Nanobody design against bacterial dihydrofolate reductase

The nanobody covers a stretch of β-sheet on bacterial dihydrofolate reductase, along with the adjoining loops and a bit of helix. This surface mixes aromatic and aliphatic side chains with charged ones, most of them acidic.

Target sequence: MIISFVVAMDDHRLIGANCRLPWHLSADLKYFRRLTMGKPILMGRGTHESIGRPLPGRHNIVVTHNPHYEAPGCTVVPTVEAGLQAAGEAEEVMVIGGAALYQQLLPQAHRIYLTLIWGTFRGDTWFPDFDPADWTEVWREDHGPDSQNPYPYSFIRLERAIGKKQGGTGPPC

Starting nanobody: QVQLVESGGGLVQAEGSLRLSCLVSGDVSSLRQVGWYRQAPGKQREFVARIFWDGSTDYADSVRGRFTISKDNSKKTLYLQMGSLQPEDTAVYYCRLMDWYSYWGQGTQVTVSS

This is the structural model for those sequences.
Amino acid sequence: MIISFVVAMDDHRLIGANCRLPWHLSADLKYFRRLTMGKPILMGRGTHESIGRPLPGRHNIVVTHNPHYEAPGCTVVPTVEAGLQAAGEAEEVMVIGGAALYQQLLPQAHRIYLTLIWGTFRGDTWFPDFDPADWTEVWREDHGPDSQNPYPYSFIRLERAIGKKQGGTGPPC
Amino acid sequence: QVQLVESGGGLVQAEGSLRLSCLVSGDVSSLRQVGWYRQAPGKQREFVARIFWDGSTDYADSVRGRFTISKDNSKKTLYLQMGSLQPEDTAVYYCRLMDWYSYWGQGTQVTVSS
């Protein structure tokens, strides 16, 4: 099962402000829907509450330590591991935030579907730091601003890099 | 490993000019967005200028009309032409490679005397 992140951030890795996105970017909302449709989506409680309803056409999985949390239309699980299990036989699970979930899953993540908003915003929540040597850009689409997207932005797909082969391993058999 | 090295800083009289350079070296996947930031004593680092993949530019209001950013993709070099310098422009100037991961230079001191 491929673990993929879907994340939008500014030029300083900001992903949120007061449990909301600090920008409005129609193209990102459309791209998000296209990426996630028909797939399990894994989110923390804060992200679920920010969205305010289960997203249609997708298996909504909410991770929370609160055993009494109710999210009608969603699968509620107590741990990230249980969330991955709840995705079942899916080929790809889409992790949609927030920061704590990204941090926990980053060592296991295979892909990042990244939206970069080229601007600096104020906020309180950042995407976790990561080693750029672990990741390879495999696709990119750059956009200038327009009437519905008032900032320049880029869609970027990162895939976990194939580990560098260590020198000194001769050909085995 | 990506390295950014600034040069061209120094002491200059008010109303003078300086040209900063930033050489980008190492294994980079893209040089699509690069920029300049500065930090004056006792202040937070602030945006100065950037240049995008299509050549379009963006400037802080405090430097618009006085500073010009440019790049040479073949030399992997970013430039900042600074004109009409004032004592308030005194700062350490940093270049930045801005992409899905950001790299910073070490900074170069610019001091504008009255």
């Amino acid at each position: 099962m491929i673990i993929s992140f879907v994340v939008a951030m500014d030029d300083h890795r900001l992903i949120g402000a007061n449990c909301r996105l600090p920008w409005h970017l129609s193209a990102d909302l459309k791209y998000f829907r296209r990426l996630t449709m028909g797939k399990p989506i894994l989110m923390g409680r804060g992200t679920h509450e920010s969205i305010g309803r289960p997203l249609p056409g997708r298996h909504n999985i909410v991770v929370t330590h609160n055993p009494h949390y109710e999210a009608p239309g969603c699968t509620v699980v107590p741990t990230v591991e249980a969330g991955l299990q709840a995705a079942g036989e899916a080929e790809e699970v889409m992790v949609i935030g927030g920061a704590a979930l990204y941090q926990q899953l980053l060592p296991q993540a295979h892909r990042i579907y990244l939206t970069l908003i080229w601007g600096t915003f104020r906020g309180d929540t950042w995407f976790p730091d990561f080693d750029p040597a672990d990741w390879t850009e495999v696709w990119r689409e750059d956009h200038g601003p327009d009437s519905q997207n008032p900032y320049p932005y880029s869609f970027i797909r990162l895939e976990r890099a194939i580990g560098k082969k260590q020198g000194g391993t001769g050909p085995p058999c | 490993q990506v390295q950014l090295v600034e040069s061209g800083g120094g002491l200059v009289q008010a109303e003078g000019s300086l040209r900063l350079s930033c050489l980008v070296s190492g294994d980079v996947s893209s040089l699509r967005q690069v920029g300049w930031y500065r930090q004056a004593p006792g202040k937070q680092r602030e945006f100065v200028a950037r240049i995008f993949w299509d050549g379009s530019t963006d400037y802080a209001d405090s430097v618009r009309g006085r500073f010009t950013i440019s790049k040479d993709n073949s030399k992997k070099t970013l430039y900042l032409q600074m004109g009409s310098l004032q004592p308030e422009d005194t700062a350490v100037y940093y270049c930045r490679l801005m992409d899905w991961y950001s790299y910073w230079g070490q900074g170069t001191q610019v001091t504008v005397s009255s």

Every structure and binding effect described here is predicted, and none is measured. Residues are numbered sequentially along each chain, without an antibody numbering scheme. Each step makes one or more swaps in the baseline, the best design so far.

Step 1. Three CDR3 residues change: R to A at position 96, Y to F at 101 and Y to L at 103. R96 hydrogen-bonds to the backbone of target D11, Y101 rests against target F130 and P132, and Y103 grazes that proline. Predicted affinity is lower, so the starting design remains the baseline. A96 and L103 make no lasting contact, and F101 keeps only target P132. Any of these losses could contribute.

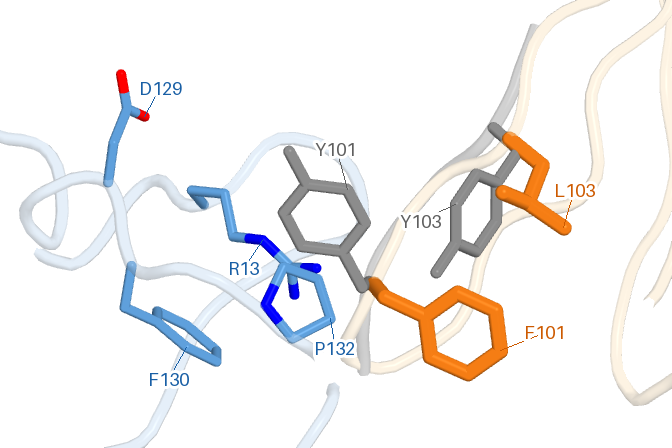
Y to F at 101 and Y to L at 103 near target F130 and P132, with old side chains gray, new ones orange and target residues blue. In every panel, a dashed line is a polar contact in that particular model; the text follows the consensus of the predictions, so the two can differ.

Step 2. The swaps are R to N at position 50 in CDR2, Y to R at 101 and S to N at 102. R50 forms a salt bridge with target D11, Y101 lies on target F130 and P132, and S102 has no stable partner. The variant is a poorer predicted binder and is dropped. The pose shifts, the salt bridge disappears and R101 touches only target P132. Losing both a charge pair and ring packing is a plausible cause.

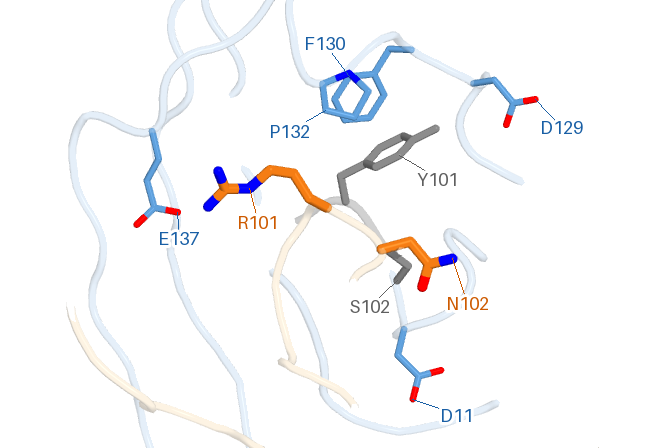
Y to R at 101 and S to N at 102, with target D129, F130 and P132.

Step 3. CDR3 takes W to Y at position 100 and Y to T at 101. W100 sits among target F130, P132, W135, I156 and L158 and hydrogen-bonds to target E137, while Y101 shares the first two of these partners. By the score the result is far inferior, and the baseline stands. No reliable pose emerges. Shrinking two neighbouring side chains may leave this hydrophobic pocket poorly covered.

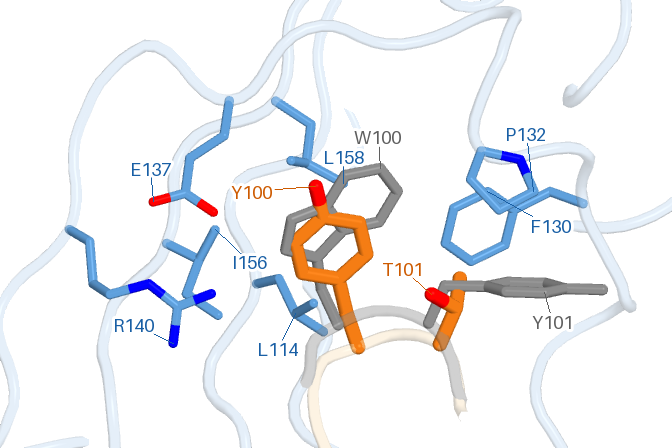
W to Y at 100 and Y to T at 101, with target F130, P132 and E137.

Step 4. This step combines M to W at position 98, D to T at 99 and W to F at 100. M98 brushes target W118, D99 pairs with target R140 but lies near the like-charged E137, and W100 occupies the pocket. Predicted affinity is higher, and all three swaps enter the baseline. W98 lies against target W118 and hydrogen-bonds to target D11. T99 gives up the salt bridge, while F100 keeps the pocket contacts and meets target E137 without a hydrogen bond. Added packing and reduced repulsion may both help, but no swap is isolated.

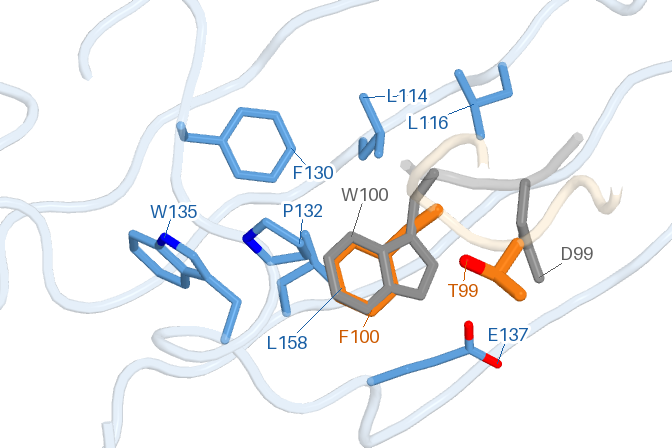
W to F at 100 and D to T at 99, with target L116, F130, W135 and E137.

Step 5. R to Y at position 32 in CDR1 accompanies F to E at 100. R32 forms a salt bridge with target D142, close to target R140, and F100 fills the pocket. This is a far poorer predicted binder, and neither swap is kept. Its placement is uncertain. A carboxylate among hydrophobic residues and beside target E137 is probably costly, as may be removing the salt bridge.

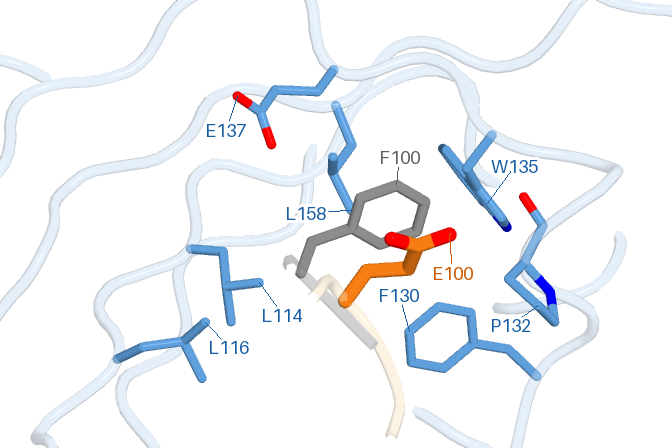
F to E at 100, laid onto the earlier design's pose, with target F130, W135 and E137.

Step 6. The only swap is F to L at position 100, where the ring contacts target F130, P132, W135, E137, I156 and L158. Predicted affinity is much lower, so F100 stays. The complex cannot be modelled with confidence. Leucine is hydrophobic too, which suggests that the pocket also needs the size or flat face of a ring.

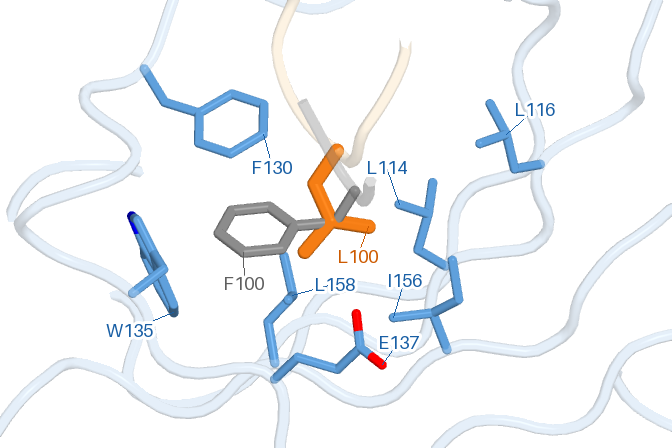
F to L at 100, with target F130, W135, I156 and L158.

Step 7. F to I at position 100 replaces the same pocket-filling ring with a β-branched side chain. The variant is far inferior by the score and is set aside. Again there is no dependable pose, supporting the inference that a smaller aliphatic group cannot stand in for the ring.

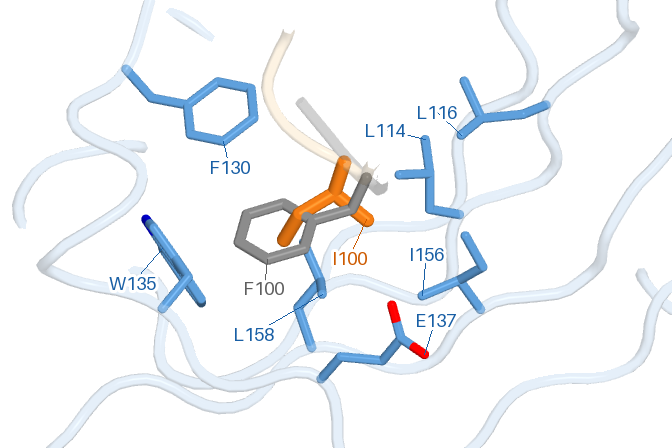
F to I at 100, laid onto the earlier design's pose, with target F130, W135 and L158.

Step 8. The swaps are D to T at position 58 in CDR2 and Y to F at 103. D58 has no regular target contact, and Y103 only skims target P132. The pair makes a better predicted binder, which becomes the baseline. F103 now rests on that proline, and binder Y101 gains a hydrogen bond to the backbone of target F130. Removing the hydroxyl may let the ring settle closer. T58 still has no partner, so contacts explain no contribution from it.

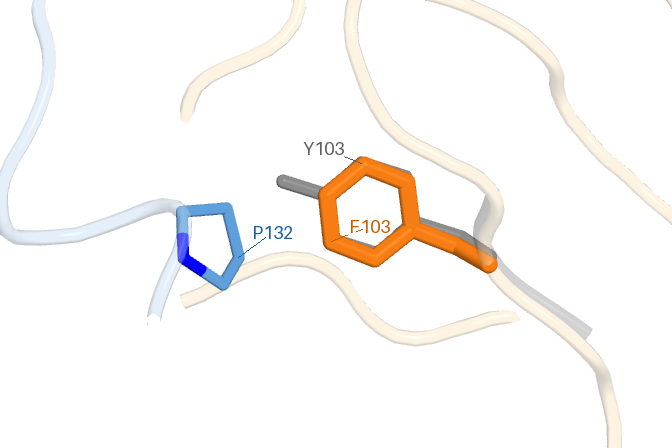
Y to F at 103, beside target P132.

Step 9. CDR3 receives T to L at position 99, F to W at 100 and Y to F at 101. T99 lightly touches the target's sheet, F100 is in the pocket, and Y101 hydrogen-bonds to target D129 and the F130 backbone. Predicted affinity is far lower, leaving the baseline unchanged. L99 remains peripheral and W100 keeps the pocket contacts, but F101 loses both bonds. Binder R96 also loses its hydrogen bonds, and F103 its packing. The missing tyrosine hydroxyl is a likely contributor, though it is not tested alone.

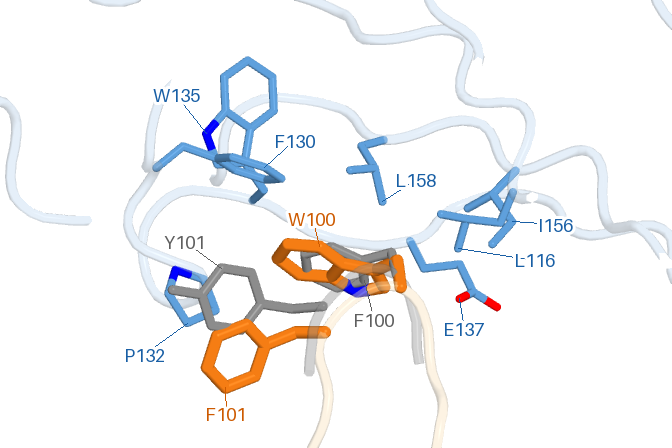
F to W at 100 and Y to F at 101, with target F130, P132 and W135.

Step 10. W to Y at position 53 in CDR2 joins R to S at 96 and F to W at 103. W53 contacts target W118, D142, H143 and P152, R96 bonds to target D11 and H12, and F103 lies on target P132. The design is far inferior by the score and is discarded. Without a trustworthy pose, lost contacts at 53 and 96 cannot be told apart from possible crowding at 103.

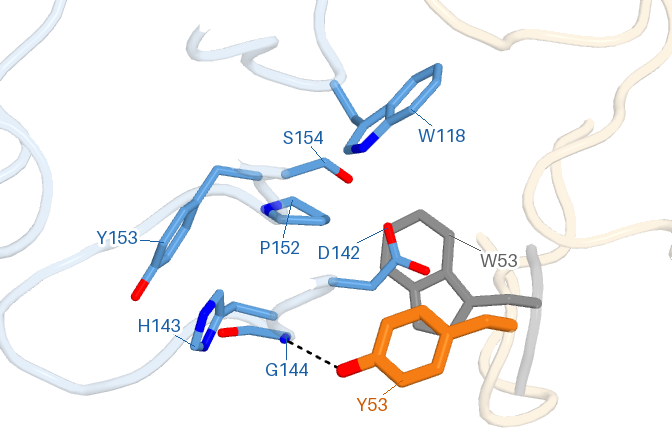
W to Y at 53, with target W118, D142, H143 and P152.

Step 11. Two rings change, F to N at position 52 in CDR2 and F to S at 100. F52 leans on target W118 and P152, while F100 holds the pocket. A much poorer predicted binder results, and both rings are retained. The model finds no convincing placement, probably because small polar groups cannot supply the same hydrophobic packing.

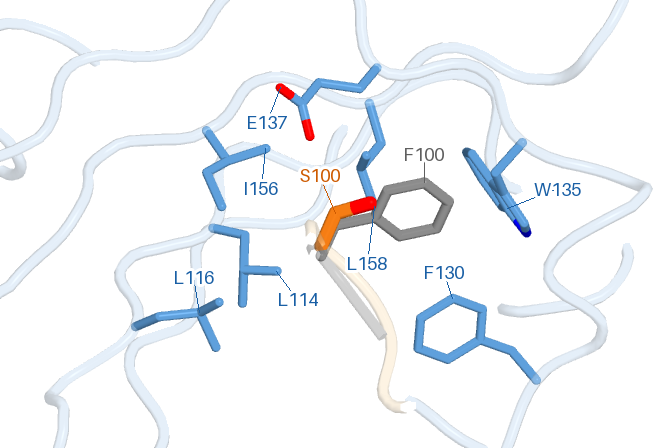
F to S at 100, with target F130, W135, I156 and L158.

Step 12. F to I at position 52 comes with F to M at 103. The first ring touches target W118 and P152, the second target P132. Predicted affinity is much lower, and the baseline holds. I52 reaches only target P152, and M103 has no persistent contact. Binder T99 gains a backbone hydrogen bond to target R140, but bonds to target H12 and D129 vanish. Flat rings may support this interface better than aliphatic chains do.

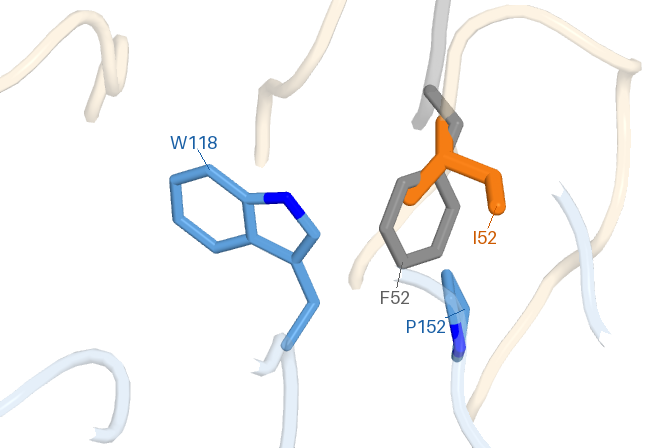
F to I at 52, with target W118 and P152.

Step 13. A single CDR1 swap, Q to V at position 33, alters a residue lying against target W118. The variant is superior by the score and becomes the baseline. V33 keeps that contact, and binder W98 gains a hydrogen bond to the backbone of target D11. A compact nonpolar group probably suits the target's indole better and may help W98 settle.

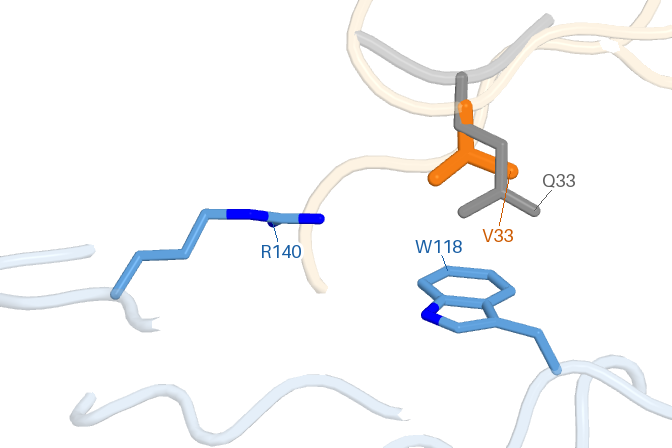
Q to V at 33, with target W118 and R140.

Step 14. The swaps are R to W at position 96, T to I at 99 and F to I at 100. R96 bonds to target D11 and H12, T99 grazes the sheet, and F100 sits in the pocket. Predicted affinity is far lower, and nothing is carried forward. The binding geometry is unresolved. Isoleucine at 100 has a similar effect alone in step 7, so little can be inferred about the other swaps.

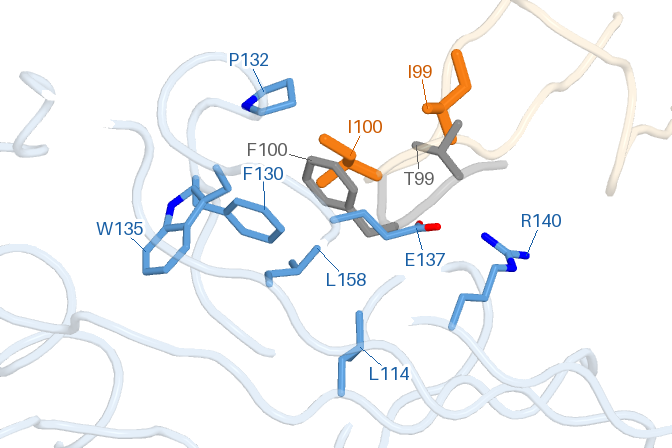
F to I at 100 and T to I at 99, with target F130, W135, E137 and R140.

Step 15. V to I at position 33 is combined with F to W at 100 and Y to P at 101. V33 touches target W118, F100 fills the pocket, and Y101 bonds to target D129 and F130. The result is a far poorer predicted binder and is not adopted. I33 keeps its contact, while W100 bonds to the backbone of target P132 and W135 but loses packing against target E137 and I156. P101 retains only target P132, and binder W53 and R96 each lose a contact. Proline cannot make tyrosine's hydrogen bonds and may also reshape the loop.

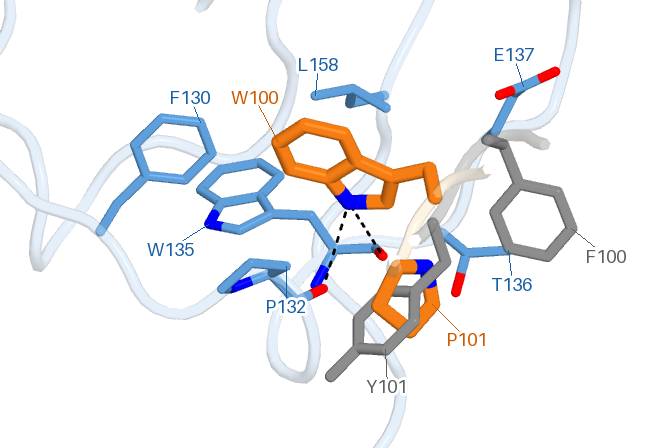
F to W at 100 and Y to P at 101, with the old binder laid onto the new pose near target F130, P132 and W135.

The best design overall comes from step 13, with a confidently modelled interface and far higher predicted affinity than the start. It carries Q to V at 33, D to T at 58, M to W at 98, D to T at 99, W to F at 100 and Y to F at 103.

Final nanobody: QVQLVESGGGLVQAEGSLRLSCLVSGDVSSLRVVGWYRQAPGKQREFVARIFWDGSTTYADSVRGRFTISKDNSKKTLYLQMGSLQPEDTAVYYCRLWTFYSFWGQGTQVTVSS

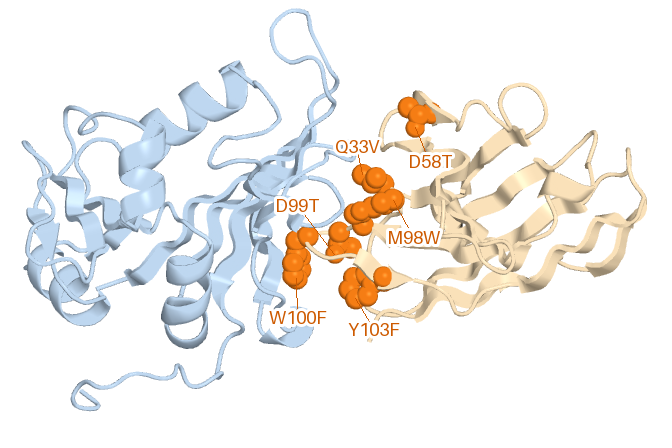
The final complex, with the target pale blue, the binder pale orange and side chains that differ from the start as orange spheres.

The predictions favor an aromatic ring at binder position 100, in the pocket lined by target F130, P132, W135, I156 and L158. Phenylalanine appears in the best designs, and tryptophan also fits. Beside it they favor Y101, for its hydrogen bonds to target D129 and F130, and F103 against target P132. Around target W118, the preferred binder residues are a compact V33 and the rings of F52, W53 and W98. Binder R32, R50 and R96 supply polar contacts to target D142, D11 and H12.

Only positions 33 and 100 are tested singly, so the other preferences rest on combined swaps and modelled contacts. The predictions argue most clearly against leucine or isoleucine at 100. More tentatively, they disfavor polar residues there, replacing Y101, shrinking the CDR2 rings and removing the interface arginines.